A glutamate on one strand of the target sits between two positive side chains of an antibody Fv, one from each chain. The target is a LytTr DNA-binding domain-containing protein from Eubacterium, possibly just one domain of it. Every structure and binding outcome here comes from a prediction model, and none from an assay.

Target: MLQSLHLGQPDGLASEDEQIVVVTHKEHLIHLFYYEIKDIECINRRIHFRIIDGKEYTTNQIRTAFSDYVAPFLTHAAFIQPHQSFVVNANYVREMTSAQIILKDERIIPLSKKRKKEVYEKYWNYMTEYHLPIV

Starting antibody: VH: QVQLVQSGAEVKKPGASVKVSCKASGYTFTDHSMVWVRQAPGQGLEWMGDLDFVHDDTFYSENFKGRVTMTRDTSTSTVYMELSSLRSEDTAVYYCARIDRRNRIIAHWGQGTLVTVSS VL: DIQMTQSPSSLSASVGDRVTITCQASQDTGDKLSWYQQKPGKAPKLLIYYAANLEDGVPSRFSGSGSGQDYTLTISSLQPEDFATYYCLQRWSDPGTFGQGTKLEIK

Computed backbone of the complex, before any changes:
Amino acid sequence: MLQSLHLGQPDGLASEDEQIVVVTHKEHLIHLFYYEIKDIECINRRIHFRIIDGKEYTTNQIRTAFSDYVAPFLTHAAFIQPHQSFVVNANYVREMTSAQIILKDERIIPLSKKRKKEVYEKYWNYMTEYHLPIV
Amino acid sequence: QVQLVQSGAEVKKPGASVKVSCKASGYTFTDHSMVWVRQAPGQGLEWMGDLDFVHDDTFYSENFKGRVTMTRDTSTSTVYMELSSLRSEDTAVYYCARIDRRNRIIAHWGQGTLVTVSS
Amino acid sequence: DIQMTQSPSSLSASVGDRVTITCQASQDTGDKLSWYQQKPGKAPKLLIYYAANLEDGVPSRFSGSGSGQDYTLTISSLQPEDFATYYCLQRWSDPGTFGQGTKLEIK
Repeated sequence: MLQSLHLGQPDGLASEDEQIVVVTHKEHLIHLFYYEIKDIECINRRIHFRIIDGKEYTTNQIRTAFSDYVAPFLTHAAFIQPHQSFVVNANYVREMTSAQIILKDERIIPLSKKRKKEVYEKYWNYMTEYHLPIV
Repeated sequence: QVQLVQSGAEVKKPGASVKVSCKASGYTFTDHSMVWVRQAPGQGLEWMGDLDFVHDDTFYSENFKGRVTMTRDTSTSTVYMELSSLRSEDTAVYYCARIDRRNRIIAHWGQGTLVTVSS
Repeated sequence: DIQMTQSPSSLSASVGDRVTITCQASQDTGDKLSWYQQKPGKAPKLLIYYAANLEDGVPSRFSGSGSGQDYTLTISSLQPEDFATYYCLQRWSDPGTFGQGTKLEIK
């Protein structure tokens, strides 16, 4: 196996052999590993999954609250909810400012004031748990 | 500079169709999405539907599903909204607006196209 | 559908006044709420996105606050160019819905 071809996978996904199935609005079944997901956004009650190869998959309108929909993702150390309508995978964060998170692909994610403390704490814990050097 | 320039005003009879164009410039056309919003005289703004050009998806409001078709022409950087089976209550100004791919905000709008439906 | 109710429907104010406009949603909007300014014959202009983020180029006298179902646009010191109609927009639930508008007039 070209075995180290997984070098493009973010750190902290070693336990992430788990898969999810996304049903798109065109009723296609898309199999995703958690490590493939860069961010998750809710717009007009549809969920947009953006993945590592630049593709994006969009669901039909969900019937549950967004918080319930994303709860499984938030049990994983890398997944952080900086805003009521967004979840990000910390492995793809380039920069976190007082008002926003900028991903390595330059996508801008809002950081709500009411969530700032919780988000910083979870991001800090993620960095220390996965032994990311802070220089 | 991002610009969205729409086609001119139109007068239509009930039962007809109208096709409004929106020509984009100042950015890579296929990198962003587009929404159509209308405003009846003296009324508020109403979301009609959006085109996701990045993923080639189209999403229509249920209020217009079956009567609206949104298309694009990449060679001319133009989007189109066609509304069929027009009624007098379809009299409105129709706007196109760009949805930013990176943050999904809607900051760039066309100038609007007045469509008048009268018998 | 999420219904957006703005208050007041119209408002008279003087230059220099502090103005607040509210927007109440029929259900939680996930802070997917924007504020727009519209002048007669013109397209809407974005002021605030995601409830509280100021759009680039918008004067700092504009601010947004609130969460859940209740949101507020504040103009801290009204200027002559601020007389317009203001709309909130939710994009949490399909279809997106606008408030009915608040017309801000010079006293």

Numbering runs sequentially along each chain. Antibody residues are marked VH or VL, and unmarked residues are the target's.

VL Asn53 in CDR-L2 grazes target Ala99, and VL Ser93 in CDR-L3 rests against Arg45. Does VL N53L/S93L leave the target more firmly bound than the starting design does? No, less firmly, the model predicts. It finds no reliable pose, so contacts cannot explain the loss.

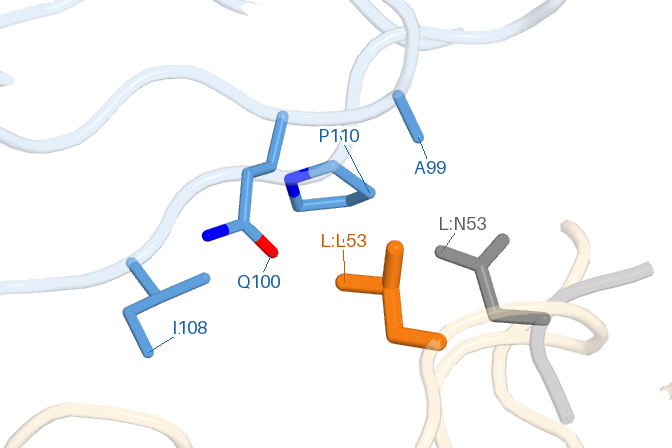
VL N53L near target Ala99, Gln100, Ile108 and Pro110, with the old side chain gray, the new one orange and target residues blue. Here and below, any dashes link polar atoms that lie close in one sampled model; the description keeps to bonds found in a majority of the models.

VH His55 in CDR-H2 touches Glu56 and hydrogen-bonds to its backbone. VH Arg104 in CDR-H3 forms salt bridges with Glu41 and Glu56 and contacts Ile43 and His48. VL Gly30 in CDR-L1 bonds through its backbone to Ser85. Does VH H55N/R104N with VL G30R hold on more tightly? Seemingly not; its predicted grip loosens. The pose is uncertain, and the removed salt bridges are only one possible cause.

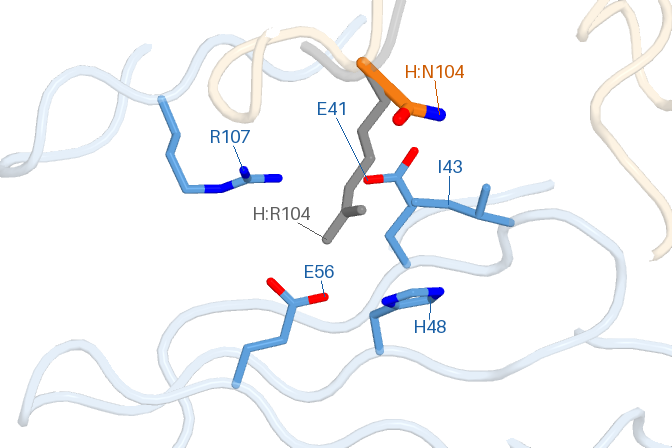
VH R104N near target Glu41, Ile43, His48, Glu56 and Arg107.

Is it correct that VH H55N with VL G30R/S93L, changing the residues that touch Glu56, Ser85 and Arg45, outperforms the start? Incorrect; it is predicted to underperform badly. With no dependable pose, the blame cannot be assigned.

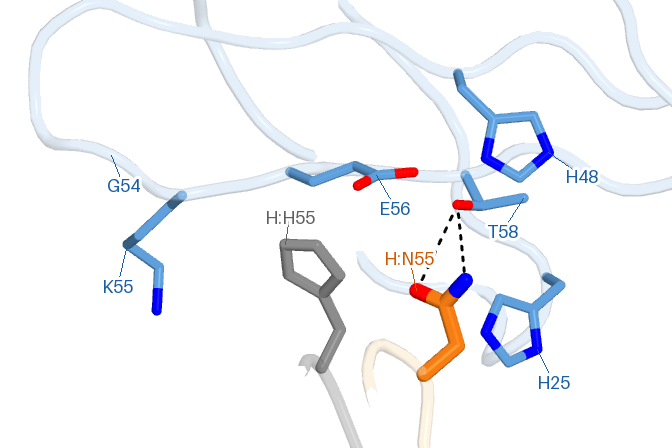
VH H55N near target His25, Glu56 and Thr58.

Claim: VH H55N with VL G30R/N53L, changing the residues beside Glu56, Ser85 and Ala99, is a better binder. Agree or disagree? Agree; predicted binding is far better, and all three mutations are kept. VH Asn55 hydrogen-bonds to Thr58, VL Arg30 lies against Gln84, and VL Leu53 covers Ala99 and Gln100. VL Asp31 gains a bond to His83, while VH Asp57 releases His25 and Lys26. Each mutation has already appeared in a losing mutant, so the combination seems to matter.

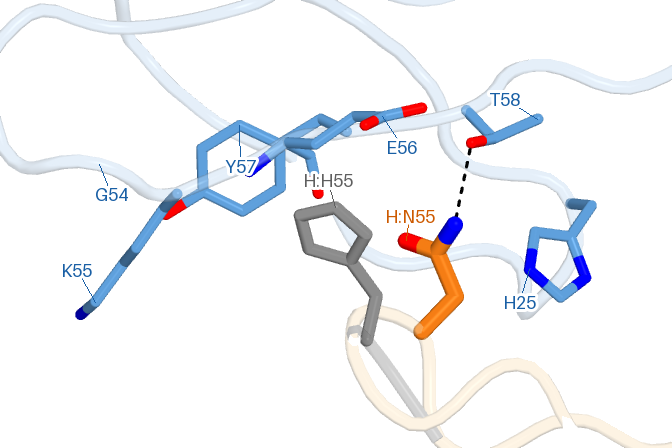
VH H55N near target His25, Glu56, Tyr57 and Thr58.

VH Asn103 brushes Arg107 and Ile108, VL Leu53 covers Ala99 and Gln100, and VL Arg91 skims Ile43. I'm curious: does VH N103R with VL L53I/R91G bind more firmly than the best design so far? No, much less firmly in the prediction. No clear pose emerges, though a new arginine beside Arg107 could be repelled.

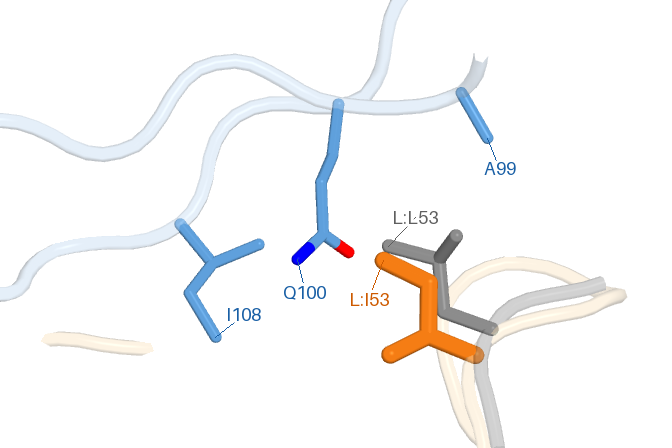
VL L53I near target Ala99, Gln100 and Ile108.

VL Tyr50 in CDR-L2 stacks against Phe86 and Pro110. Does VL Y50N grip more tightly? Seemingly not; the modelled grip loosens sharply, and the pose becomes unreliable. A small polar amide probably cannot replace an aromatic ring on this hydrophobic patch.

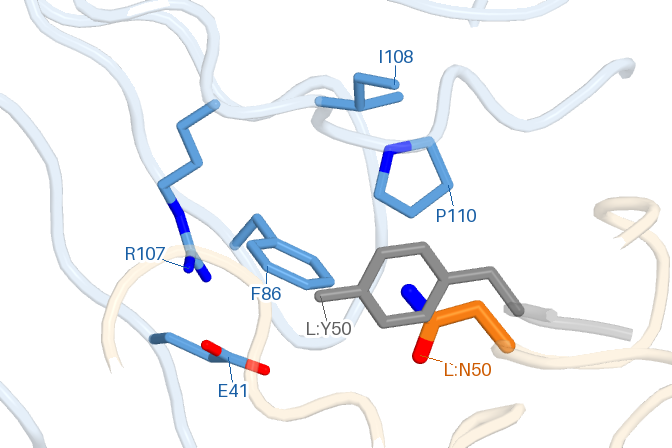
VL Y50N near target Phe86, Ile108 and Pro110.

VL Ser93 now hydrogen-bonds to Asn44, which VL Asp94 hardly reaches. Is it correct that VL S93L/D94Q outperforms the best design so far? Correct, according to the prediction, and both mutations stay. VL Leu93 nestles against Asn44 and Arg45, while VL Gln94 bonds to Asn44 through backbone and side chain. The pair probably fits this loop more closely, although neither earns the credit alone. VL S93L featured in two earlier losses, so its setting may matter.

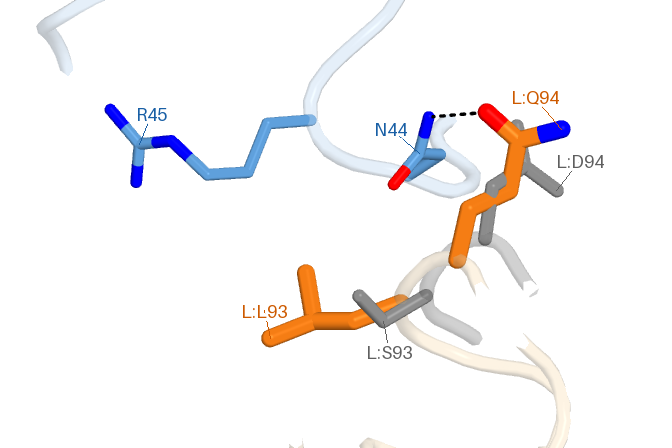
VL S93L/D94Q near target Asn44 and Arg45.

VL Arg30 leans on Gln84, and VL Leu53 on Ala99. Claim: VL R30P/L53Y binds better. Agree or disagree? Disagree; it is predicted to bind far worse. VL Pro30 still touches Gln84, and VL Tyr53 bonds to the Ala99 backbone and meets Gln100 and Pro110. These contacts do not account for the drop.

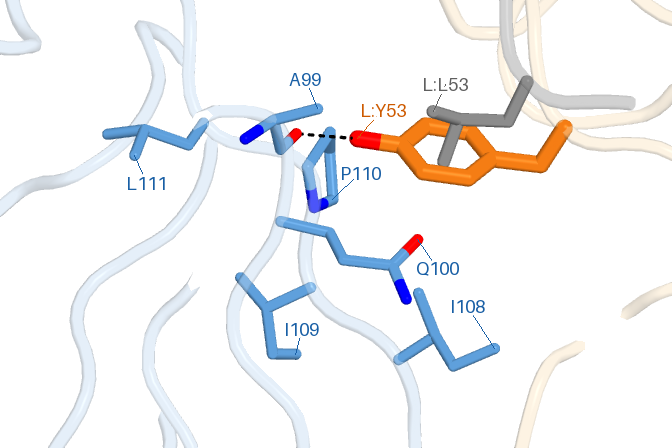
VL L53Y near target Ala99, Gln100, Ile108 and Pro110.

VL Lys32 in CDR-L1 forms a salt bridge with Glu41 and hydrogen-bonds to Ser85 and the Cys42 backbone. Would VL K32Y leave the target more firmly bound? Yes, the model predicts, and the mutation is carried forward. VL Tyr32 hydrogen-bonds to Glu41 and the Cys42 backbone while fitting against Glu41, Ile43, Ser85 and Phe86. Adding a ring while keeping polar contacts apparently outweighs the lost charge.

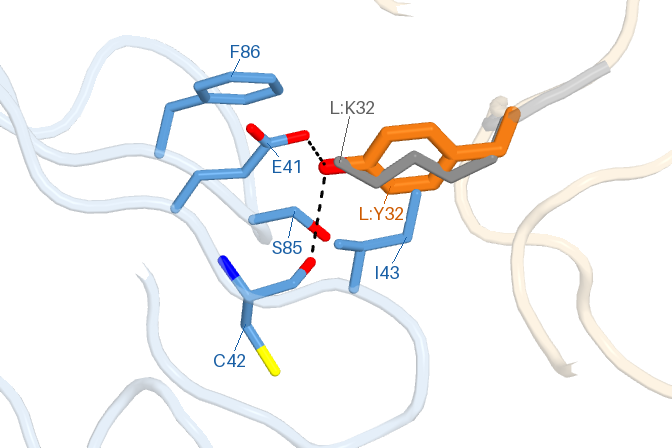
VL K32Y near target Glu41, Cys42, Ile43, Ser85 and Phe86.

VL Arg30 still lies along Gln84. Does the reversion VL R30G hold on more tightly? Seemingly not; the predicted grip is far looser. Glycine only skims His83, Gln84 and Ser85, and neighbouring VL Asp31 loses His83. The arginine probably helps seat CDR-L1 against this target loop.

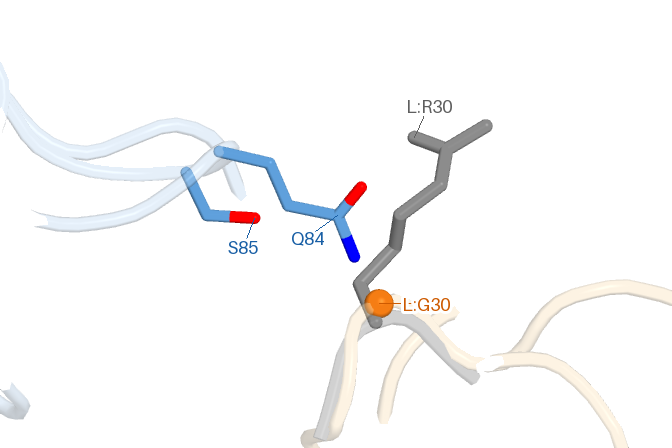
VL R30G near target Gln84 and Ser85.

VH Arg101 in CDR-H3 hydrogen-bonds to Gly54 and Arg107, VL Asp31 holds His83, and VL Tyr32 lies between Glu41 and Phe86. Is it correct that VH R101S with VL D31F/Y32D outperforms the best design so far? Incorrect; it is predicted to fall far short. No trustworthy pose results. An aspartate facing Glu41 could be repelled, but the mutations' effects cannot be separated.

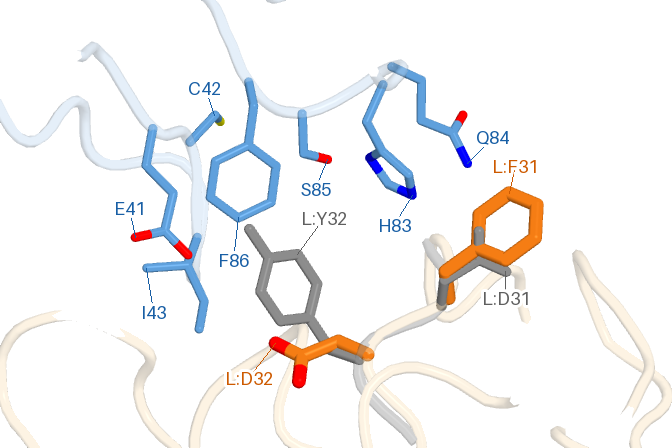
VL D31F/Y32D, laid onto the earlier design's pose, near target Glu41, His83 and Phe86.

Claim: VL Y32N, replacing the tyrosine that contacts Glu41, Cys42, Ile43, Ser85 and Phe86, makes a better binder. Agree or disagree? Disagree; computed binding is worse. Asparagine retains only a faint touch on Ile43. It seems too short for the polar partners that both lysine and tyrosine reach, and it has no ring to pack.

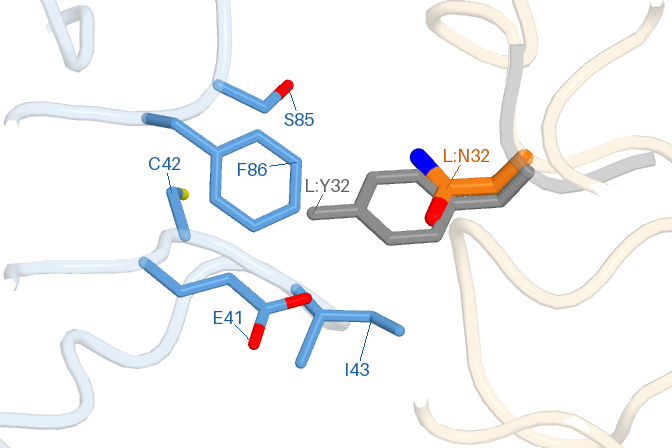
VL Y32N near target Glu41, Cys42, Ile43, Ser85 and Phe86.

VH Asn55 bonds to His25 and Thr58, VH Arg104 engages Glu41, Ile43 and His48, and VL Asp28 grazes Gln84. I wonder: does VH N55D/R104S with VL D28G bind more firmly? No, less firmly by prediction. VH Asp55 keeps its bond to Thr58 but loses the one to His25, VH Ser104 scarcely reaches Glu41 and Ile43, and VL Gly28 makes no lasting contact. VH Asn103 gains a hold on Ile108. The missing Glu41 salt bridge is a plausible, though unisolated, cause.

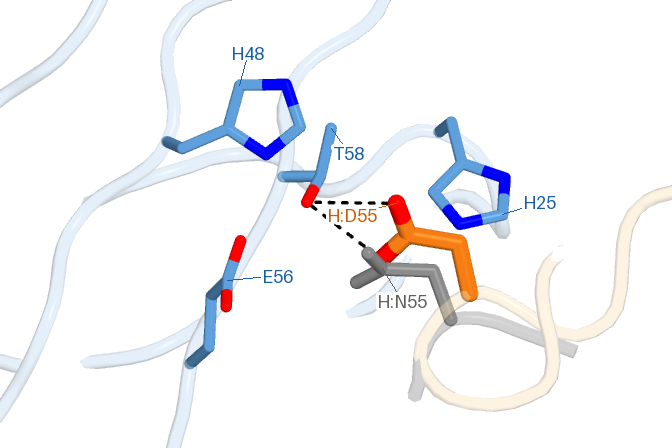
VH N55D near target His25, His48, Glu56 and Thr58.

VL Leu53 rests on Ala99. Does VL L53Y alone hold the target more tightly? Seemingly not; the predicted grip weakens greatly, with no settled pose. Tyrosine may be too bulky here, and could explain the VL R30P/L53Y loss without any help from proline.

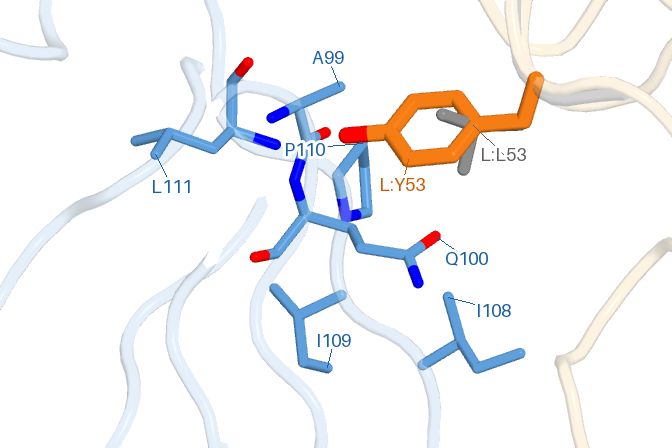
VL L53Y, laid onto the earlier design's pose, near target Ala99, Gln100 and Pro110.

VH Asn55 holds His25 and Thr58, VH Arg102 forms a salt bridge with Glu106, and VL Leu53 covers Ala99. Is it correct that VH N55E/R102E with VL L53T outperforms the best design so far? Incorrect; predicted binding is far worse, and the pose is unresolved. Reversing the charge opposite Glu106 is a likely cost, though not tested alone.

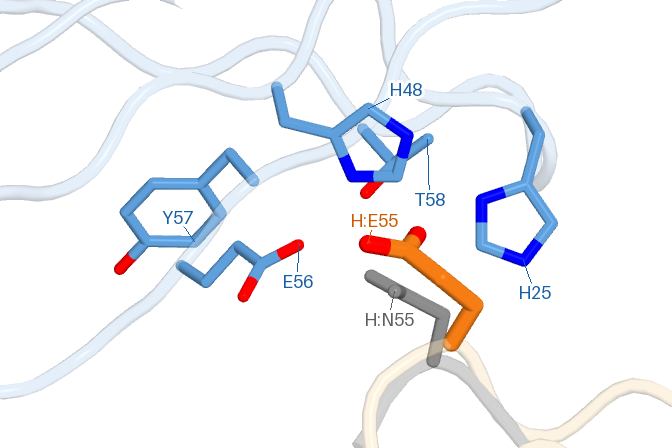
VH N55E, laid onto the earlier design's pose, near target His25, Glu56 and Thr58.

The overall best design carries VH H55N and VL G30R/K32Y/N53L/S93L/D94Q. It is predicted to bind far better than the start, with a confidently modelled interface.

Final antibody: VH: QVQLVQSGAEVKKPGASVKVSCKASGYTFTDHSMVWVRQAPGQGLEWMGDLDFVNDDTFYSENFKGRVTMTRDTSTSTVYMELSSLRSEDTAVYYCARIDRRNRIIAHWGQGTLVTVSS VL: DIQMTQSPSSLSASVGDRVTITCQASQDTRDYLSWYQQKPGKAPKLLIYYAALLEDGVPSRFSGSGSGQDYTLTISSLQPEDFATYYCLQRWLQPGTFGQGTKLEIK

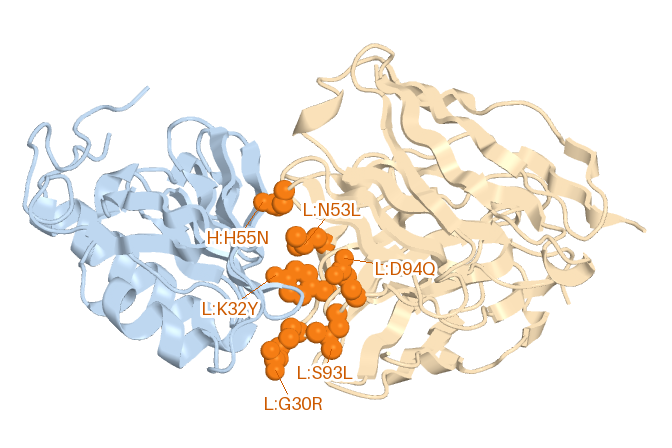
The final complex, with the target pale blue, the antibody pale orange and side chains that differ from the start as orange spheres.

The predictions favor two tyrosines around target Phe86: VL Tyr32, which also bonds to Glu41 and Cys42, and VL Tyr50, which extends over Pro110. They favor arginine at VL 30 against Gln84, and leucine over tyrosine at VL 53 beside Ala99. With less individual evidence, they favor VL Leu93 and Gln94 next to VL Trp92 along the Asn44 loop, VH Asn55 at His25 and Thr58, and VH Arg102 and Arg104 opposite Glu106 and Glu41. They argue against shrinking either tyrosine to asparagine, returning VL 30 to glycine and, more tentatively, placing acidic side chains opposite the target's glutamates.